Interviewer: The target is the YchJ-like middle NTF2-like domain-containing protein from Saccharobesus litoralis, possibly one domain of it, and the binder is a 75-residue helical minibinder. Here are the two sequences.
Target: MYKDKMLVSLSKNMKCPCHSGESYQACCQPFHDNDCHAPTPEKLMRSRYCAYALNKCQYIVDTLVAEQRQNNELSQIEEFAQSVSFKNLTILDTHQSELTQQFGFVTFKVVYQTPDKAFHWMQEKSRFQYTNEQWFYVDGLVTSNNKPIFLGRNESCLCGSTKKFKRCCG
Starting binder: QKYKELIEKALKDKKILRDLAELIESAFKLVTGESVSELIEYMTEEEFKETVKENKEFFAEFLEEGEKVLKERKQ

A model of the two together, with the target as the first chain:
Amino acid sequence: MYKDKMLVSLSKNMKCPCHSGESYQACCQPFHDNDCHAPTPEKLMRSRYCAYALNKCQYIVDTLVAEQRQNNELSQIEEFAQSVSFKNLTILDTHQSELTQQFGFVTFKVVYQTPDKAFHWMQEKSRFQYTNEQWFYVDGLVTSNNKPIFLGRNESCLCGSTKKFKRCCG
Amino acid sequence: QKYKELIEKALKDKKILRDLAELIESAFKLVTGESVSELIEYMTEEEFKETVKENKEFFAEFLEEGEKVLKERKQ
């Protein structure tokens, strides 16, 4: 009783960390709670990003294709998720394979911040596989920044807020 | 009773609102065994304040439950 009402009250008023513009309750929470599966590669990718941001790391493991689960230990996923602060997600492209109908692709860019206040970005073209009426993450081609990015206090923040760094992520 | 007063003060003073958030996080962990910090930390101050304002009775009752559980565990 207390648990459910607390979670509903908070998630209803909270913008989803995936940057969709919807509330968490209306966006990623149903997938995290196993009420339903993400219906598209893009929604799965958003829900996985959101899971990293909220430290729901079992969801990351559970949405990997079975072949990849042994290569992605929960503790390593948790260590990364807890070591950074996720600041922005931008979807750059999506498409599905016409020939196999079982694969989808999402290209996206993530901005995250480390404890020293440096920004990092990564861009990934991720492949998703549809099996057993569910989308799973397969793998991706990643590019990222070579050096940490340190903003001055009065520079525009890299999180997409349009605020100065000192008033946002600084 | 004291938590209703705390909540009314928190809605008027952001420092008290921050203390309330920490108290709720601790009470939630104590009462349910689970963490709600991940959600609260991602909320803006206004989002959290509005949530508290909409649910004053619930938060007061919840904090009373947390206090009761804490006293039982220290005995």
How does the starting design sit?

Designer: In the model, its helices lie mainly along the target's first helix. Binder Phe58, Phe59 and Phe62 on helix 5 gather around target Tyr2 and Met6, where Ile24 and Phe28 from helix 2 also meet Met6. Further along, binder Leu39, Ile40, Tyr42, Met43 and Phe48 cover target Leu10, Met14 and Leu54. Polar contacts surround this greasy core: binder Glu34 pairs with target Lys3, while binder Thr51 and Glu54 hydrogen-bond to target Asn13. All structures and outcomes here are computed from modelled interfaces; none is measured in the laboratory.

Interviewer: The first variant is Asn55→Met/Phe58→Arg, in a binder loop and on helix 5. What happens?

Designer: Predicted binding is far weaker, so the starting design remains the current lead. Phe58 touches target Tyr2, Lys5 and Met6, whereas Asn55 makes only marginal contact. The variant's placement is uncertain, so its new contacts can't be read. Putting a positive charge beside target Lys5 probably hurts, though the pair doesn't isolate either substitution.

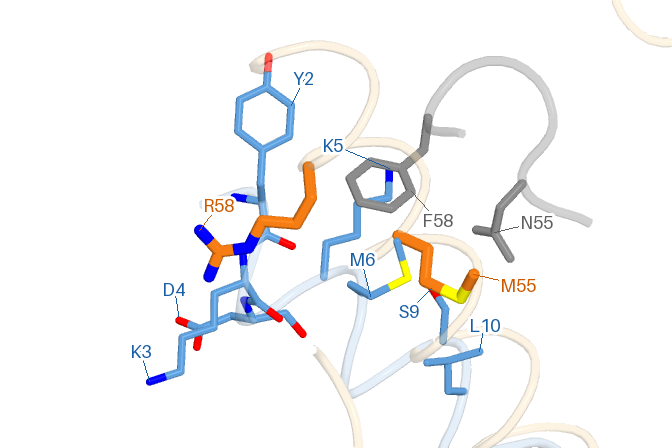
Binder Phe58→Arg and Asn55→Met, laid onto the earlier design's pose near target Tyr2, Lys5 and Met6, with old side chains gray, new ones orange and target residues blue. Only one of the repeated predictions is pictured each time, with dashes for its possible hydrogen bonds; the discussion ignores those that don't recur across predictions.

Interviewer: On helix 3, take Glu38→Asp/Leu39→Ile. Does it change the prediction?

Designer: It is predicted to be neutral, and the starting design stays in place. Asp38 still touches target Leu54, as Glu38 does. Ile39 keeps target Met14 and picks up Leu10, but gives up Tyr24 and Leu54. Both changes preserve the side chain's general character, which may be why little shifts.

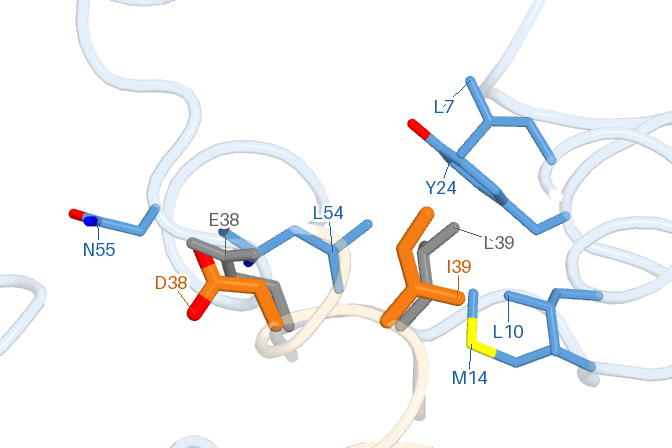
Binder Leu39→Ile and Glu38→Asp near target Leu10, Met14, Tyr24 and Leu54.

Interviewer: Now a single substitution on helix 4, Thr51→Gln. How does it fare?

Designer: In silico it underperforms the current lead by a large margin and is not carried forward. Thr51 sits against target Ser9 and Leu10 and hydrogen-bonds to Asn13. With Gln, the model no longer settles on a dependable arrangement. Gln is polar too, so size is the likelier problem: the longer side chain may not fit where compact Thr does.

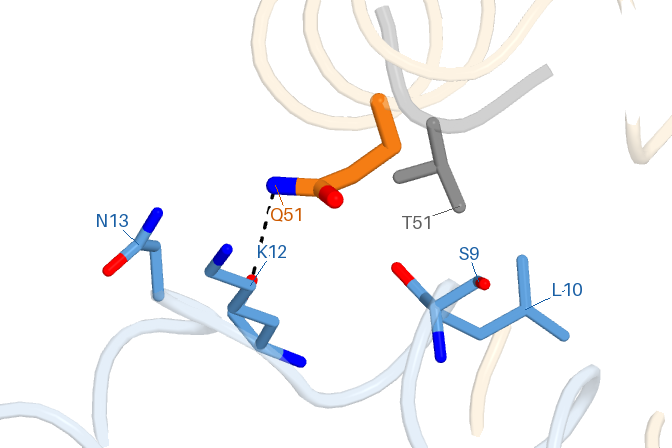
Binder Thr51→Gln near target Ser9, Leu10 and Asn13.

Interviewer: Glu47→Asp, also on helix 4, keeps the negative charge. Is that enough?

Designer: No, it scores below the current lead, which stays unchanged. Asp47 still touches target Asn13, and binder Tyr42 even gains a hydrogen bond to the backbone of target Phe86. Elsewhere, binder Thr32 loses its contact with target Lys3. Asp is shorter than Glu, so reach may matter here, but the contacts don't fully explain the drop.

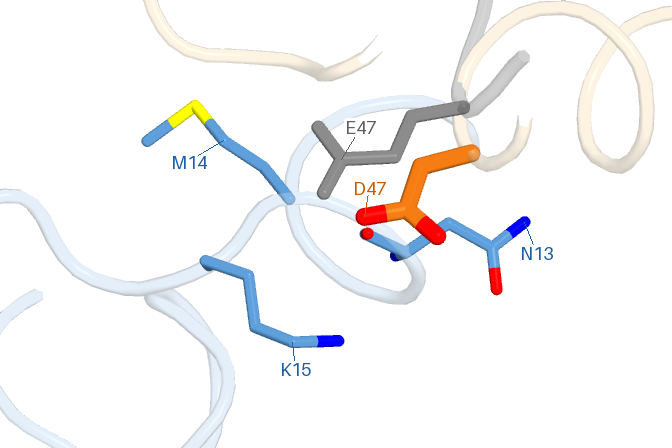
Binder Glu47→Asp near target Asn13, Met14 and Lys15.

Interviewer: What about Ile24→Tyr/Glu54→Asn, on helices 2 and 4?

Designer: Together they are predicted to be strongly deleterious, so the starting design holds its place. Ile24 rests on target Met6, and Glu54 hydrogen-bonds to target Asn13. Neither replacement can be placed reliably. Tyr is bulkier and more polar than Ile, while Asn removes a negative charge; either could contribute, and this variant can't separate them.

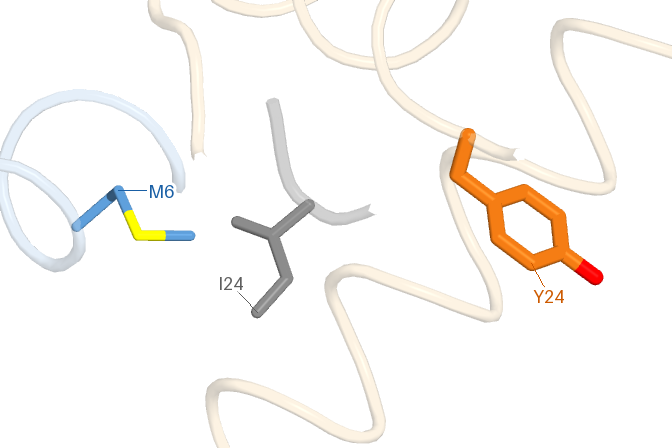
Binder Ile24→Tyr, laid onto the earlier design's pose near target Met6.

Interviewer: At the far end of helix 5, Glu65→Trp swaps an acid for a large aromatic. What does it do?

Designer: Predicted binding is essentially unchanged, and the current lead is kept. Glu65 and Trp65 both lie against target Tyr2. Binder Tyr42 gains a hydrogen bond to the backbone of target Phe86, while binder Glu34 loses its packing against target Lys3. This edge position seems to tolerate either side chain, perhaps because an aromatic ring can also rest on Tyr2.

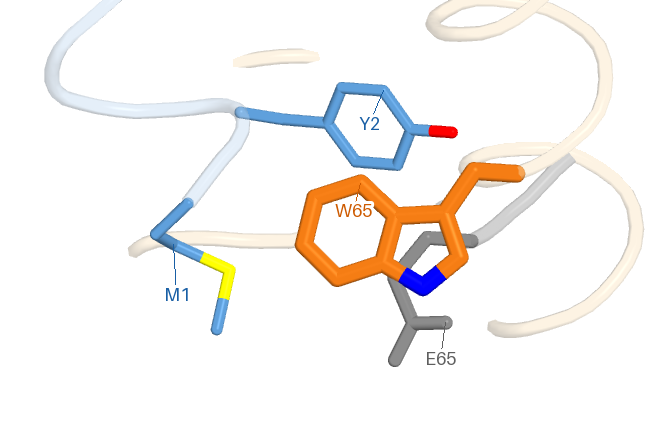
Binder Glu65→Trp near target Met1 and Tyr2.

Interviewer: Next is Glu38→Lys/Phe62→Gln, on helices 3 and 5.

Designer: This variant scores far below the current lead and is set aside. Glu38 touches target Leu54; Phe62 covers target Tyr2 and Met6. The altered binder has no trustworthy placement. Replacing a greasy aromatic with polar Gln beside Met6 is a plausible cause, but Lys38 is not tested alone.

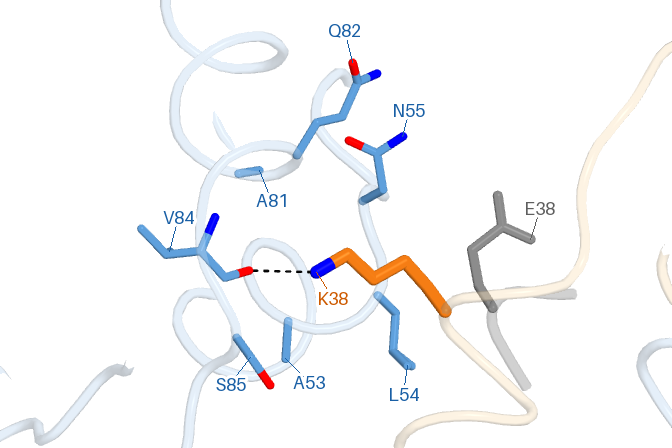
Binder Glu38→Lys near target Ala53, Leu54, Asn55 and Ala81.

Interviewer: And Ile40→Leu/Phe48→His, on helices 3 and 4?

Designer: Predicted binding is greatly reduced, leaving the starting design as the lead. Ile40 and Phe48 both press against target Leu10, and the prediction loses confidence in how the variant docks. His is smaller and more polar than Phe, so it may cover Leu10 less well. The share due to Leu40 remains unknown.

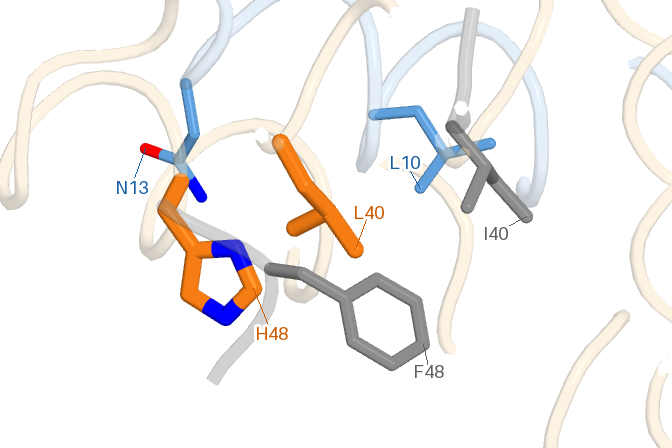
Binder Ile40→Leu and Phe48→His, laid onto the earlier design's pose near target Leu10 and Asn13.

Interviewer: Back to helix 3, with Leu39→Met alone. Where does that land?

Designer: It outperforms the current lead in silico and becomes the new one. Leu39 touches target Met14, Tyr24 and Leu54; Met39 keeps Met14 and Tyr24, gives up Leu54, and reaches Leu10 and Ser11. A long, flexible, greasy side chain probably suits this surface. Binder Tyr42 also gains a hydrogen bond to the backbone of target Phe86, though it loses its packing on Met14.

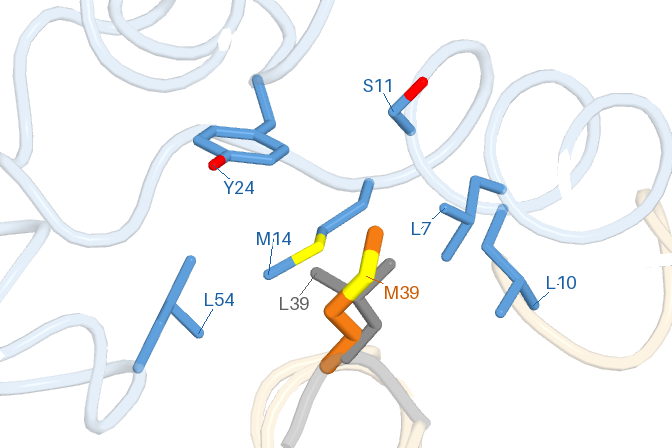
Binder Leu39→Met near target Leu10, Ser11, Met14, Tyr24 and Leu54.

Interviewer: With Met39 in place, consider Phe28→Ile/Glu65→Leu, on helices 2 and 5.

Designer: The pair is predicted to be highly deleterious, so the Met39 design remains the lead. Phe28 spans target Lys3 and Met6, and Glu65 touches Tyr2. The variant gives no reliable contacts to compare. Ile lacks Phe's broad aromatic ring and may cover less of the target, but the effect can't be assigned to one position.

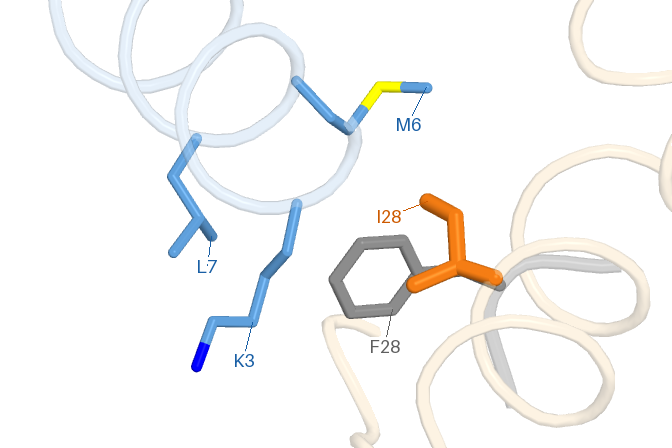
Binder Phe28→Ile near target Lys3, Met6 and Leu7.

Interviewer: Phe28→Leu/Glu47→Val tries another aliphatic residue at 28 and removes the acid at 47. Does that work?

Designer: It falls far behind the current lead, which is retained. Phe28 again starts on target Lys3 and Met6, and Glu47 on target Asn13. The new binding arrangement is too uncertain to interpret. Losing the aromatic ring or placing greasy Val beside polar Asn13 could each be costly; the variant doesn't say which.

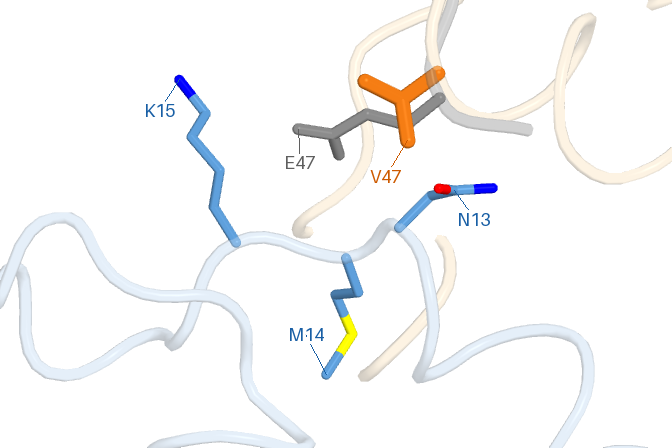
Binder Glu47→Val near target Asn13, Met14 and Lys15.

Interviewer: Glu38→Lys returns, now with Glu25→Ala on helix 2. What is the outcome?

Designer: Predicted binding is improved, and this becomes the current lead. Residue 25 has no steady target contact before or after. Lys38 retains Glu38's contact with target Leu54 but drops the one with target Asn55. Meanwhile, binder Asn55 gains a hydrogen bond to target Lys5. Lys's long carbon chain can plausibly rest on Leu54, but credit for the gain remains shared.

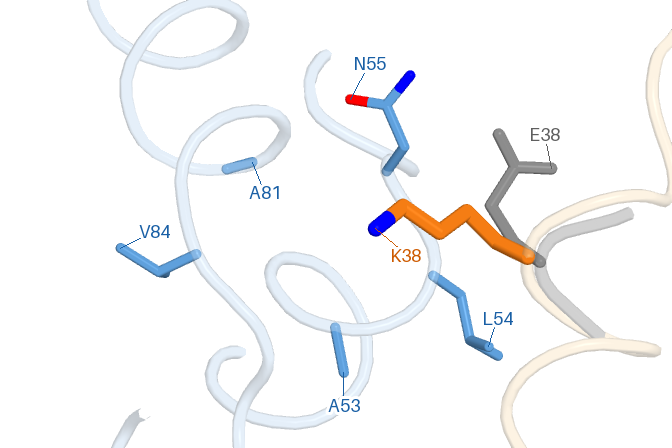
Binder Glu38→Lys near target Ala53, Leu54 and Asn55.

Interviewer: Then Ser26→Lys/Asn55→Asp, on helix 2 and in the loop before helix 5.

Designer: This variant scores above the current lead and replaces it. Residue 26 has no steady target contact in either version. At 55, a hydrogen bond to target Lys5 becomes a salt bridge, a sensible match of opposite charges. Binder Glu47 also gains target Met14, and Tyr42 gains Phe86, although Phe48 loses Leu10. The Asp55 pairing is a likely contributor, not an isolated cause.

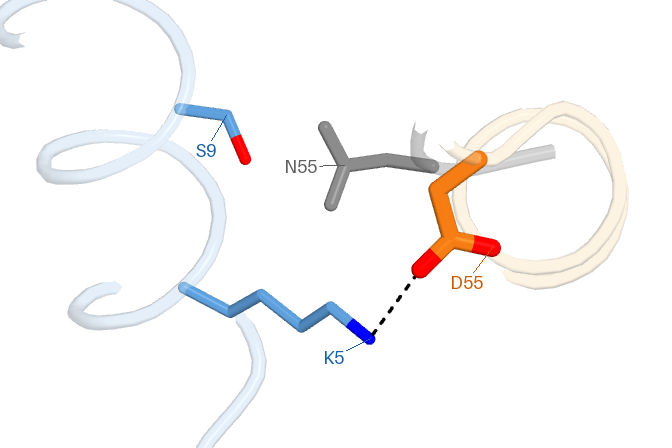
Binder Asn55→Asp near target Lys5 and Ser9.

Interviewer: Can Met39→Tyr/Thr51→Arg add to that?

Designer: It is predicted to be severely deleterious, so the Asp55 design stays the lead. Tyr39 touches target Leu7 and Leu54 and hydrogen-bonds to Lys56, but loses Tyr24. Arg51 gives up Ser9 and Asn13, including the hydrogen bond, and lies near Lys12. Arg's bulk and like charge may hurt there. Still, several contacts appear elsewhere, so contacts alone don't explain such a large fall.

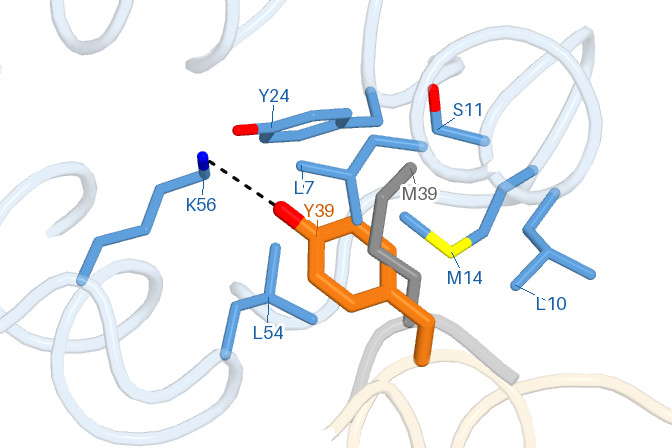
Binder Met39→Tyr near target Leu10, Met14, Leu54 and Lys56.

Interviewer: And Glu47→Ser/Glu54→Asn, both on helix 4?

Designer: Predicted binding is far weaker, and the Asp55 design is still the lead. Glu47 touches target Asn13 and Met14 and hydrogen-bonds to the backbone of Lys15; Ser47 only grazes Asn13. Glu54 forms a salt bridge with target Lys12 and a hydrogen bond to Asn13, while Asn54 has no steady contact. Losing two acids from this basic, polar patch probably matters, though their shares are unresolved.

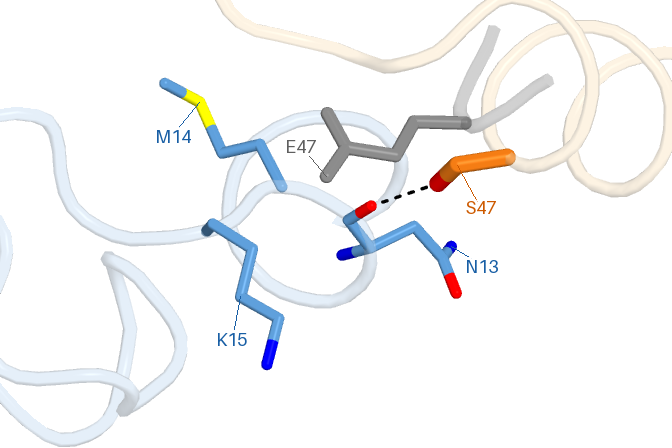
Binder Glu47→Ser near target Asn13, Met14 and Lys15.

Interviewer: Which design finishes as the overall best?

Designer: The one carrying Leu39→Met, Glu25→Ala/Glu38→Lys and Ser26→Lys/Asn55→Asp. It is predicted to be far better than the starting design, with a confident modelled interface.
Final binder: QKYKELIEKALKDKKILRDLAELIAKAFKLVTGESVSKMIEYMTEEEFKETVKEDKEFFAEFLEEGEKVLKERKQ

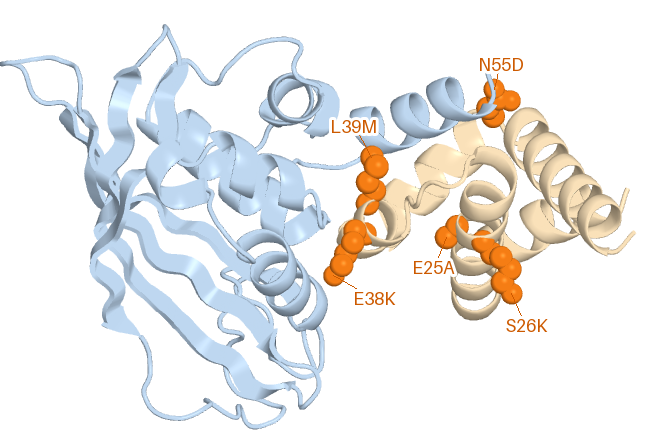
The whole final complex, with the target pale blue, the binder pale orange and the side chains that differ from the start shown as orange spheres.

Interviewer: So what does this target want from a binder?

Designer: The predictions favor a greasy core over target Tyr2, Met6, Leu10 and Met14. Binder positions 24, 28, 40, 48, 58, 59 and 62 supply it with Ile or Phe; the changes tried there all coincide with large losses, but always in pairs. Position 39 favors flexible Met, tolerates Ile alongside Asp38, and fares badly as Tyr alongside Arg51.

Around that core, acids suit the target's lysines: Glu34 faces Lys3, Asp55 faces Lys5 and Glu54 faces Lys12. Glu47 is best kept at full length, since even Asp is predicted to be weaker. Thr51 should stay small and polar beside Asn13; Gln alone is strongly unfavorable. Position 38 accepts Glu, Asp or Lys in some contexts, and position 65 accepts Glu or Trp.

What to avoid is polar or positively charged replacements in the greasy core, loss of the acids near the lysines, and extra bulk at 51. Where substitutions came together, these remain cautious inferences, and whether any of these designs really binds is unknown.